# Editing a Nanobody Against a Death-on-Curing Family Toxin

The target was a type II toxin-antitoxin system death-on-curing family toxin from Actinomycetota.

Target sequence, possibly one domain of the protein: MIYLTRTELLHVAARVLGDEVQVRDHGLLHAASARPQATFGGIDAYPTLAEKAAALLHSLARNHALVDGNKRLALGATIAFLGLNGSRLALSNDEAYELVMRVAAGETNDITQIAGLIASGSQPW

Starting nanobody, numbered sequentially along the chain: QLQLVESGGGLVQAGGSMRLSCAASRNINGVAVGWHRQAPGKQRELVAKIYQWFGYYADSVKGRFTISRDNTKNTVYLQMNSLKVEDTAVYYCAATIGADGRQYWGQGTQVTVSS

Structure prediction before any mutation:
Amino acid sequence: MIYLTRTELLHVAARVLGDEVQVRDHGLLHAASARPQATFGGIDAYPTLAEKAAALLHSLARNHALVDGNKRLALGATIAFLGLNGSRLALSNDEAYELVMRVAAGETNDITQIAGLIASGSQPW
Amino acid sequence: QLQLVESGGGLVQAGGSMRLSCAASRNINGVAVGWHRQAPGKQRELVAKIYQWFGYYADSVKGRFTISRDNTKNTVYLQMNSLKVEDTAVYYCAATIGADGRQYWGQGTQVTVSS
Repeated sequence: MIYLTRTELLHVAARVLGDEVQVRDHGLLHAASARPQATFGGIDAYPTLAEKAAALLHSLARNHALVDGNKRLALGATIAFLGLNGSRLALSNDEAYELVMRVAAGETNDITQIAGLIASGSQPW
Repeated sequence: QLQLVESGGGLVQAGGSMRLSCAASRNINGVAVGWHRQAPGKQRELVAKIYQWFGYYADSVKGRFTISRDNTKNTVYLQMNSLKVEDTAVYYCAATIGADGRQYWGQGTQVTVSS
């Protein structure tokens, strides 16, 4: 499993936002990067790739680590994370953006539900 | 099914540069492709991996190595600059396919960095 660090998240942000990356809180960006690896008593809190991707998406869409562009970062990071680990998101751009918008608005807060939407839109190669 | 062939390895002086190529037998546009290396007596380690526009690098090679792809040739490249003796290894190309992380491996190419 390849995980994105804070540095890789900044690289994703630079790619999807261009020159206008402004970080509000580096600690929140680090926290989002660490969430997919969270454990409870040595057991993965998010055991599947889709659950790990959902945790990453949820954290980035909601924690406001950037001044602007958090939703685009959340989508780009999710695509990169899934792809590096052997899955591609099959959702259309509009469908994927709508998922991110619902998560950011708090309309979808359940990691299991988000993971289900990600899994239904993801394909192994 | 998928075949990967590495080329471009050889002998190079420390501080020098070398480019490795990984040619795939079929389209790899939607596939993550990476380079791993194994030095004598060491475990095989990930060096770099590319998916679409995003490149991932091990800390030991950041700033020195660049992974890239040419989709028209189904080929992934590893540009290695500022080579060190510690970079001496057999370099393997690998494709990661499926949520289970199944990998398809090439045969490897030797890179030897002399001081």

All structures and binding outcomes described here were computed predictions, not measurements.

1. The first mutant carried Gly30Leu, Ala32Tyr and Tyr51Leu, and the predicted verdict was a greatly impaired binder. In the starting nanobody, Gly30 of CDR1 had grazed target Arg88 and Trp125, Ala32 had rested on target Leu84, and Tyr51 of CDR2 had covered target Gly83 and Leu84. The mutant could not be placed reliably on the toxin. Enlarging the small residues may have caused crowding, or the aromatic ring may have been missed. The starting sequence remained the working design.

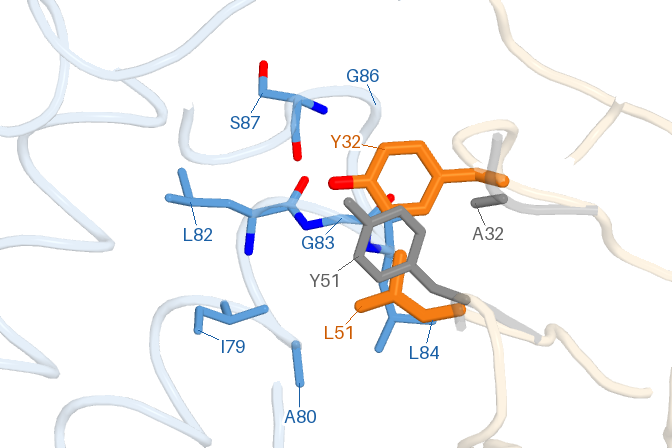
Tyr51Leu and Ala32Tyr laid onto the earlier pose near target Gly83 and Leu84, with old side chains gray, new ones orange and target residues blue. The close-ups each come from a single predicted structure, whose polar contacts are dashed; the discussion ignores those that don't recur across predictions.

2. The predicted outcome of Lys49Leu with Phe54Met was a large loss of binding. In CDR2, Lys49 had lain against target Ile2 and Leu84 and hydrogen-bonded to the Leu84 backbone, while Phe54 had nestled among target Leu4, Glu8, Val12, Ala80 and Leu84. No convincing complex emerged. A leucine side chain cannot donate that bond, and methionine lacks a rigid ring, so either edit could have been responsible. Both were dropped.

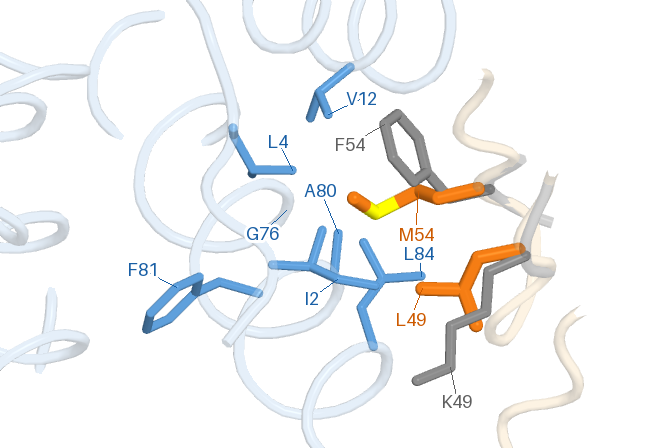
Phe54Met and Lys49Leu laid onto the earlier pose near target Ile2, Leu4, Val12 and Leu84.

3. As for Tyr51Thr, the binder was predicted to bind far worse, and the edit was discarded. Tyr51 had lain over target Gly83 and Leu84, and replacing it alone left the binding mode uncertain. A glycine exposes a flat patch on a helix, which a broad ring probably covered better than a short, branched threonine could.

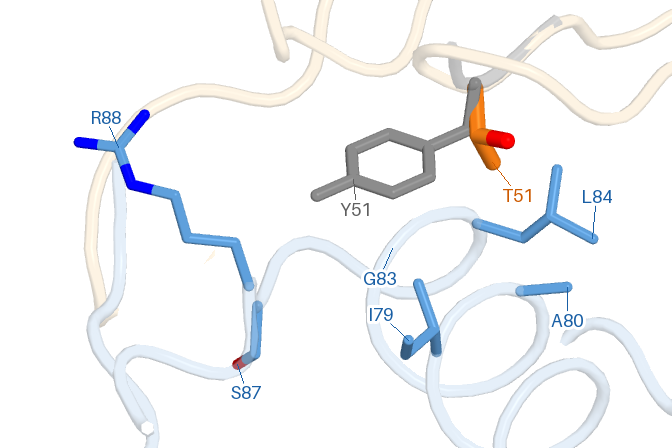
Tyr51Thr laid onto the earlier pose near target Gly83 and Leu84.

4. For Ala32Pro with Tyr56Phe, the computed verdict was a severely impaired binder. Ala32 had touched target Leu84, and Tyr56 of CDR2 had met target Ile2, Glu8 and Leu84. The mutant had no dependable placement. Proline may have distorted the backbone at the end of CDR1, while phenylalanine removed a polar group near an acidic target residue. Neither was kept.

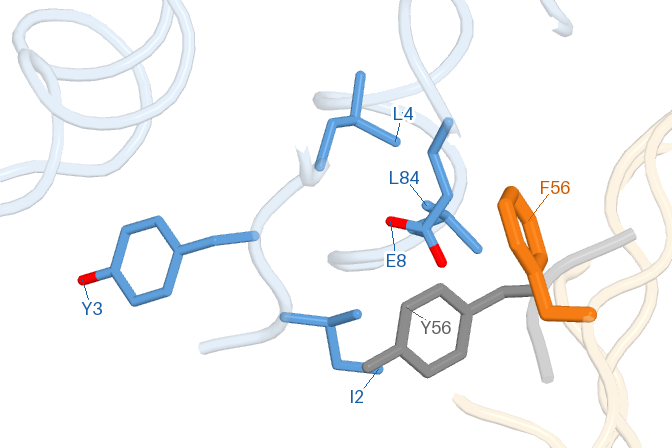
Tyr56Phe beside target Ile2, Glu8 and Leu84.

5. The modelled outcome of Gly30Ala with Tyr56Asn was a steep loss of binding. Gly30 had only brushed the target, whereas Tyr56 had leaned on target Ile2, Glu8 and Leu84. Asparagine may have been too small and polar to cover the hydrophobic members of that group, although no trustworthy structure was available to show it and the alanine could also have contributed. The working design stood.

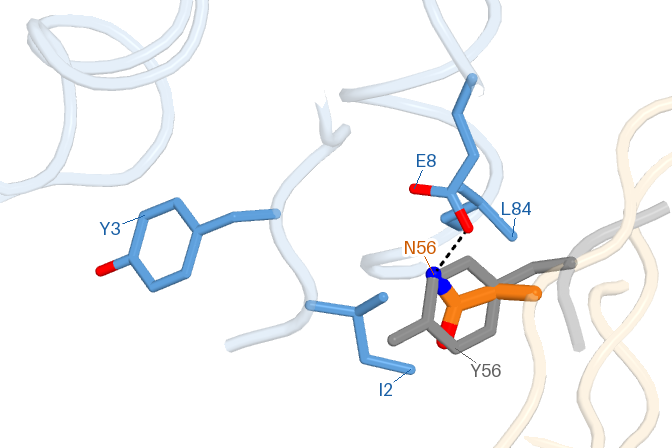
Tyr56Asn beside target Ile2, Glu8 and Leu84.

6. With Arg26Ile, the binder ended up binding far worse in the prediction. Arg26 of CDR1 had rested against Trp125, the last residue of the target sequence, and this edit alone left the complex poorly defined. Arginine can lay its flat, charged tip on an indole ring, and isoleucine presumably lacked the reach or the charge to substitute. Arg26 stayed.

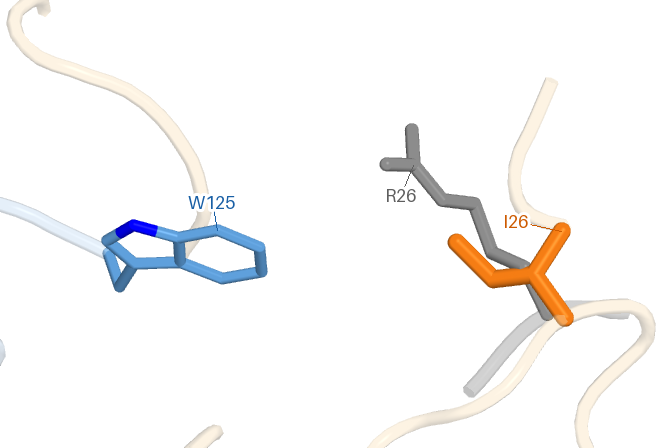
Arg26Ile beside target Trp125.

7. The next mutant combined Phe54His, Tyr56Gly and Ile97Pro, and was predicted to be a much poorer binder. Phe54 and Tyr56 had covered the largely hydrophobic surface around target Leu84, and Ile97 of CDR3 had met target Trp125. No reliable arrangement replaced those contacts. A more polar ring, a deleted side chain and a constrained backbone were all plausible causes, and all were rejected.

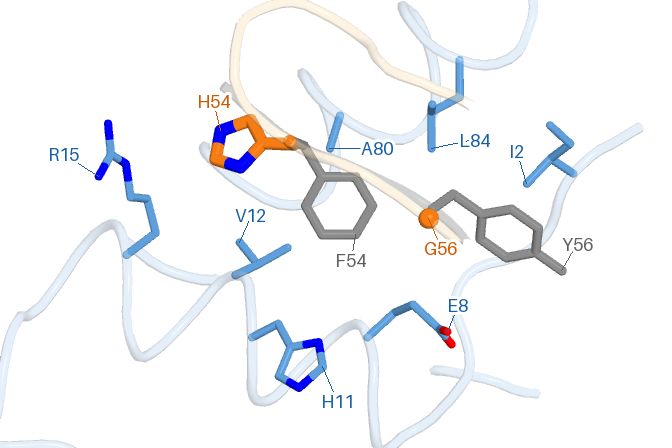
Phe54His and Tyr56Gly laid onto the earlier pose near target Ile2, Glu8, Val12 and Leu84.

8. The outcome of Gly98Tyr was a large loss of predicted binding. Gly98 of CDR3 had formed a backbone-to-backbone hydrogen bond with Gly86 in a target loop. Such a bond requires the chains to approach closely, and a bulky ring may have prevented this. The mutant's position on the target was uncertain, and the edit was not kept.

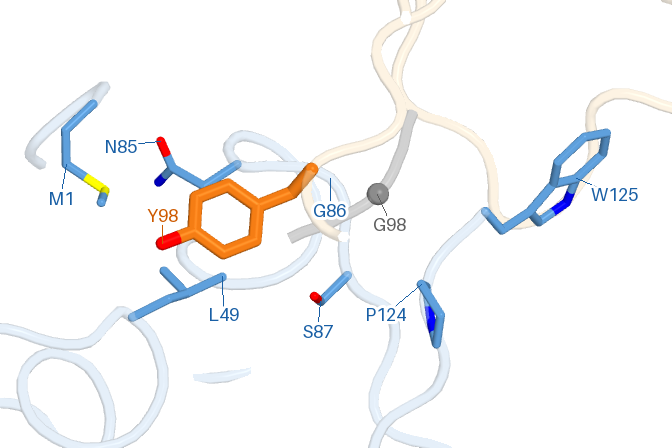
Gly98Tyr near target Asn85, Gly86, Pro124 and Trp125.

9. As for Val31Ala, Thr96Ser and Ile97Ala, the binder was expected to bind far worse. Val31 of CDR1 and Ile97 of CDR3 had both pressed on target Trp125, while Thr96 had skimmed target Leu84, Asn85 and Gly86. No credible complex remained. Every edit removed nonpolar bulk, which suggested that the target tryptophan had lost much of its cover. The working design was unchanged.

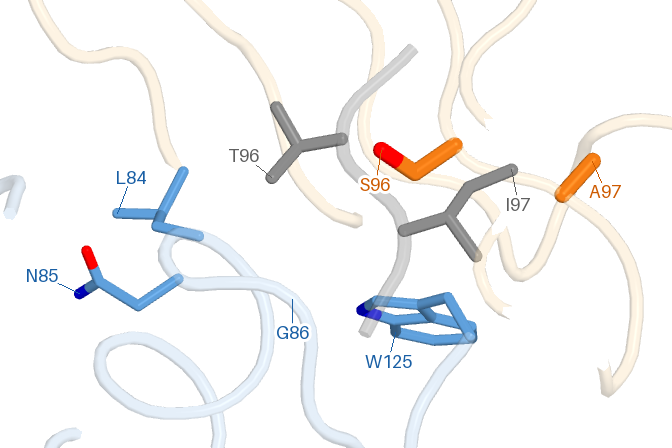
Thr96Ser and Ile97Ala near target Leu84, Asn85, Gly86 and Trp125.

10. For Gly30Ile, Phe54Ile and Ile97Trp, the predicted verdict was a greatly impaired binder. The edits added bulk where Gly30 and Ile97 had adjoined target Trp125, and removed the ring that had sat between target Val12 and Ala80. The mutant could not be positioned with confidence and was set aside. All the new residues were hydrophobic, so shape probably mattered as well as hydrophobicity.

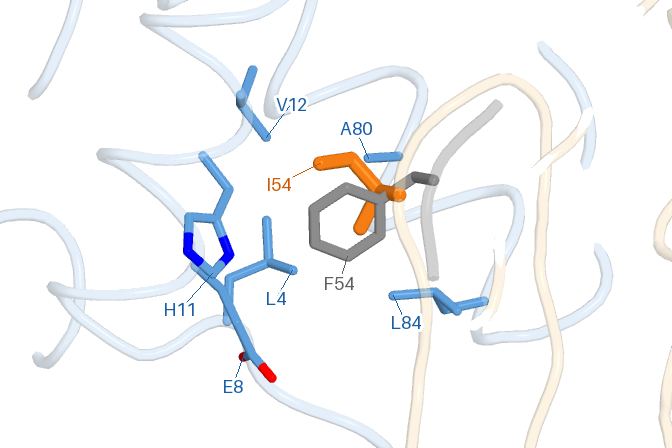
Phe54Ile among target Leu4, Val12, Ala80 and Leu84.

11. The computed outcome of Phe54Leu, Ile97Ala and Gly98Asn was a loss of binding. Leu54 only grazed the pocket that phenylalanine had filled, and Ala97 no longer reached target Trp125. Asn98 preserved the backbone bond to target Gly86 and settled against that residue and Pro124. Nearby, binder Tyr51 gained target Ile79 and Ala80, binder Trp53 traded target Val16 for His11, and binder Tyr56 lost target Glu8 and Leu84. The looser packing apparently outweighed the gains, and the mutant was dropped.

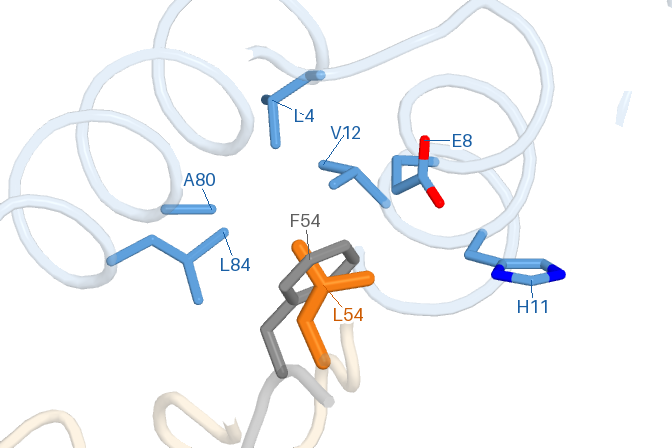
Phe54Leu among target Leu4, Glu8, Val12, Ala80 and Leu84.

12. With Gly30Asp and Tyr56His, the binder ended up with better predicted binding. Where glycine had merely brushed target Arg88, Asp30 lay against it and formed a salt bridge. His56 retained the contacts with target Ile2 and Leu84 and hydrogen-bonded to target Glu8. Binder Lys62 lost its salt bridge to that glutamate, and binder Trp53 lost target Val16. The new polar pairings seemed to more than compensate, though their shares could not be separated. Both edits entered the working design.

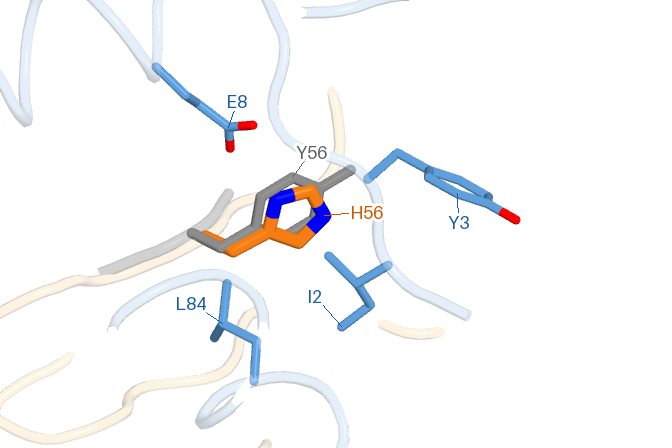
Tyr56His beside target Ile2, Glu8 and Leu84.

13. The mutant bearing Tyr51Phe and Thr96Arg was predicted to be an impaired binder. Phe51 kept target Gly83 and Leu84 and added Ile79, Ala80 and Trp125, while Arg96 made only glancing contact, as threonine had. However, binder Asp30 lost its packing and salt bridge with target Arg88, and binder Ala32 left target Leu84. Wider contact in CDR2 apparently did not repay these losses in CDR1, and neither edit was retained.

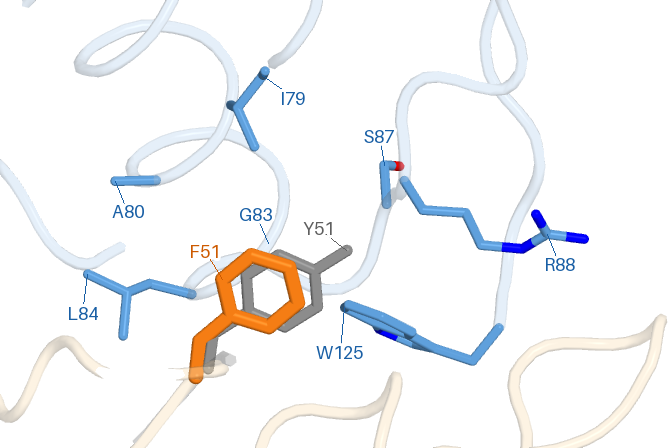
Tyr51Phe near target Ile79, Ala80, Gly83, Leu84 and Trp125.

14. The outcome of Tyr51Phe, Thr96Ser and Ala99Val was a loss of modelled binding. Phe51 added target Trp125 to its contacts, but binder Asp30 no longer packed against target Arg88. The light contacts of Ser96 and Val99 shifted away from target Asn85 and Gly86 toward Trp125. This drift of CDR3 may have been costly, as may the missing tyrosine hydroxyl, a feature shared with the previous mutant. The working design stood.

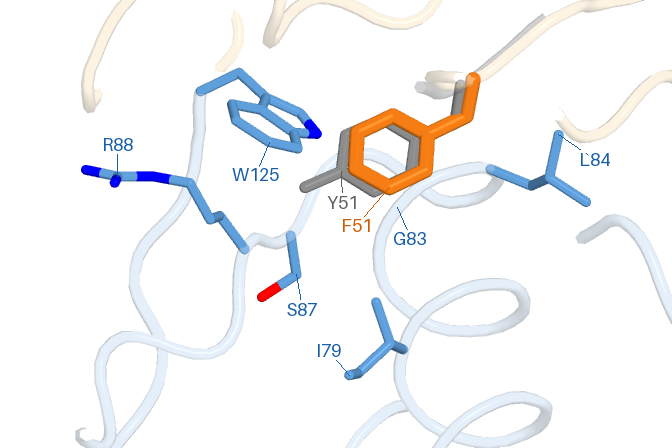
Tyr51Phe near target Gly83, Leu84, Arg88 and Trp125.

15. As for Gln52Arg, the binder was predicted to bind better, and the edit joined the working design. Gln52 of CDR2 had lightly touched target Ile79, and arginine did the same while also brushing target Arg88. These faint contacts, including one between like charges, did not explain the gain.

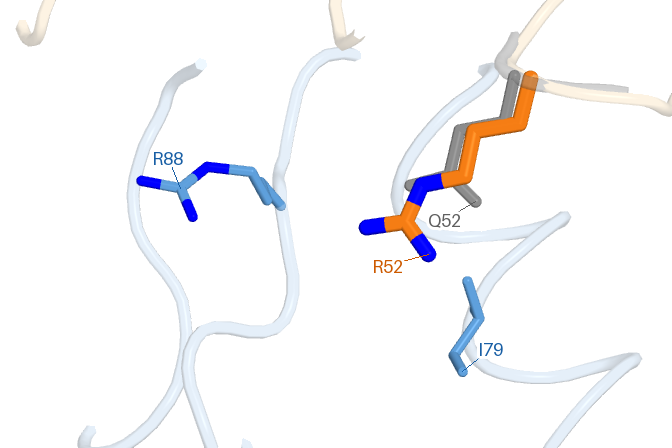
Gln52Arg near target Ile79 and Arg88.

16. For Gly98Asn, Asp100Gly and Gly101Ala, all in CDR3, the predicted verdict was an improved binder. In the working design, Gly98 had by now only skimmed target Pro124 and Trp125, and Asp100 had made no lasting contact. Afterward, the backbones of Asn98 and the unedited Ala99 hydrogen-bonded to that of target Gly86, and Gly100 bonded likewise to target Asn85. Position 101 had no steady contact before or after. Glycine at 100 may have let the loop bend into register with the target backbone, but the edits were tested only together, and were carried forward together.

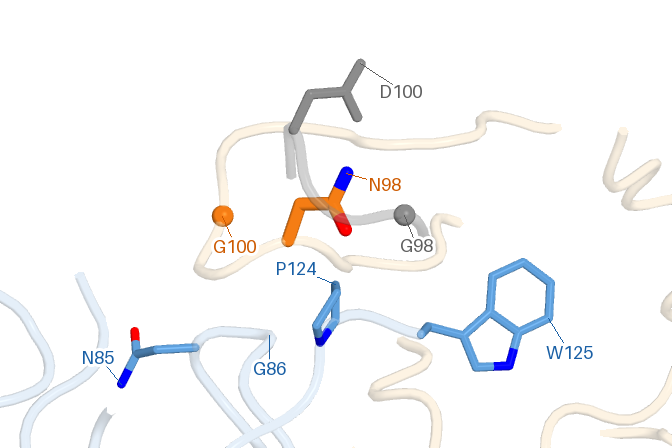
Gly98Asn and Asp100Gly near target Asn85 and Gly86, with the old binder laid onto the new pose.

17. The predicted outcome of Tyr51Phe, Phe54Trp and Gly100His was a large loss of binding. Tyr51 had covered target Gly83 and Leu84, Phe54 had filled the adjoining pocket, and Gly100 had bonded to target Asn85. No dependable complex was found. Tryptophan may have overfilled the pocket, histidine may have resisted a bend open to glycine, and the hydroxyl at 51 was again absent. None was adopted.

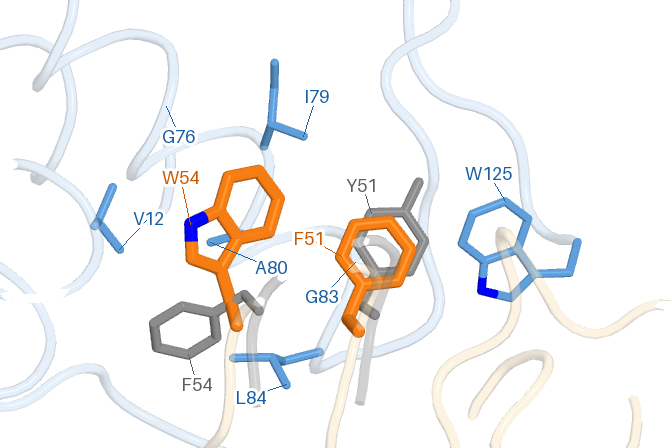
Phe54Trp and Tyr51Phe near target Val12, Ala80, Gly83 and Leu84.

18. With Val31Leu, His56Tyr and Asn98Thr, the binder was computed to bind far worse. Val31 had rested on target Trp125, His56 had hydrogen-bonded to target Glu8, and Asn98 had paired with the backbone of target Gly86. The new binding mode was unresolved. Larger side chains at 31 and 56 could have fitted poorly, or branched threonine could have altered the CDR3 backbone. The edits were discarded.

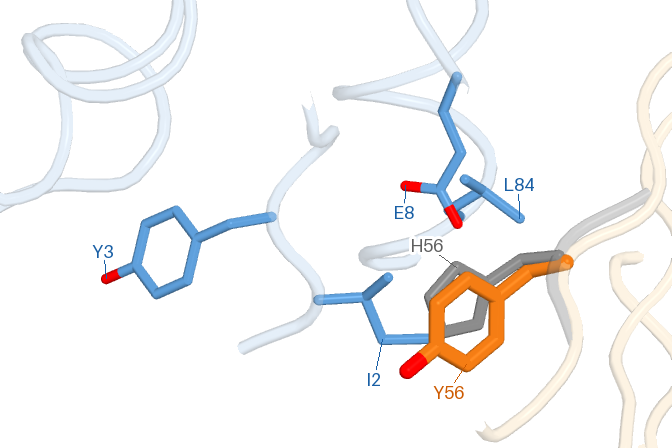
His56Tyr beside target Ile2, Glu8 and Leu84.

19. His56Tyr and Asn98Gly restored starting residues, and the predicted verdict was a greatly impaired binder. Tyr56 touched target Ile2, Glu8 and Leu84 but lacked histidine's hydrogen bond, and Gly98 lost the backbone bond to target Gly86. Binder Lys62 regained its salt bridge with target Glu8, and binder Trp53 gained a backbone hydrogen bond with target Arg15, apparently without making up the difference. His56, Asn98 or both therefore seemed important, and both stayed.

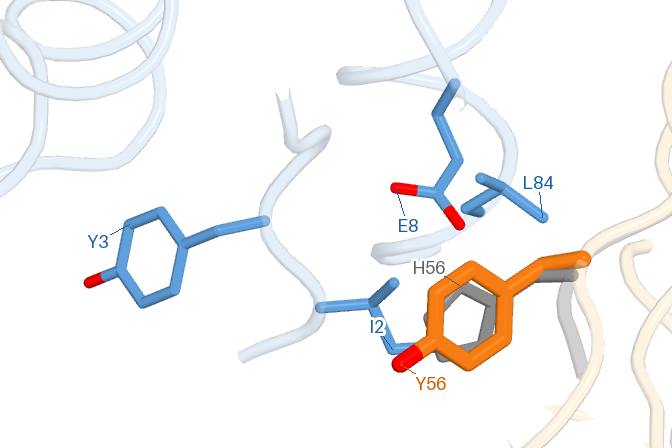
His56Tyr near target Ile2, Tyr3, Glu8 and Leu84.

The best design overall was mutant 16, which carried Gly30Asp, Gln52Arg, Tyr56His, Gly98Asn, Asp100Gly and Gly101Ala. It was predicted to bind far better than the starting nanobody, through a confidently modelled interface.

Final sequence: QLQLVESGGGLVQAGGSMRLSCAASRNINDVAVGWHRQAPGKQRELVAKIYRWFGHYADSVKGRFTISRDNTKNTVYLQMNSLKVEDTAVYYCAATINAGARQYWGQGTQVTVSS

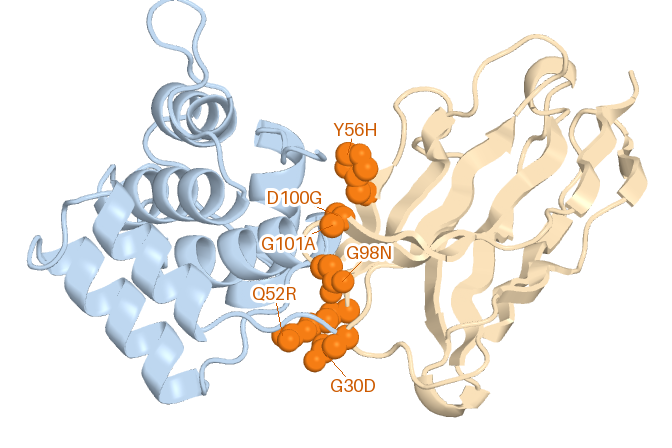
The whole final complex, with the target pale blue, the binder pale orange and side chains that differ from the start as orange spheres.

The predictions favored a binder whose CDR2 covered the helical surface around target Leu84. Phenylalanine suited the pocket at binder position 54, and tyrosine at 51 suited the patch over target Gly83. They were supported by a small Ala32, by Lys49 bonding to the target backbone, by Trp53 on target Val12, Arg15 and Val16, and by framework Leu46 on target Ile2. Binder Leu2, Arg26, Val31 and Ile97 gathered around target Trp125.

Around this core, the predictions favored matched polar groups: aspartate at 30 facing target Arg88, together with histidine at 56 facing target Glu8. They also favored a CDR3 with Asn98, Ala99 and Gly100, whose backbone paired with target Asn85 and Gly86, and, for unclear reasons, arginine at 52.

The clearest edits to avoid were Tyr51Thr, Arg26Ile and Gly98Tyr, each of which alone caused a large predicted loss. Every mutant that altered binder position 31, 32, 49, 54, 96 or 97, or put phenylalanine at 51, also fared worse, although those edits always came with others and could not be blamed individually.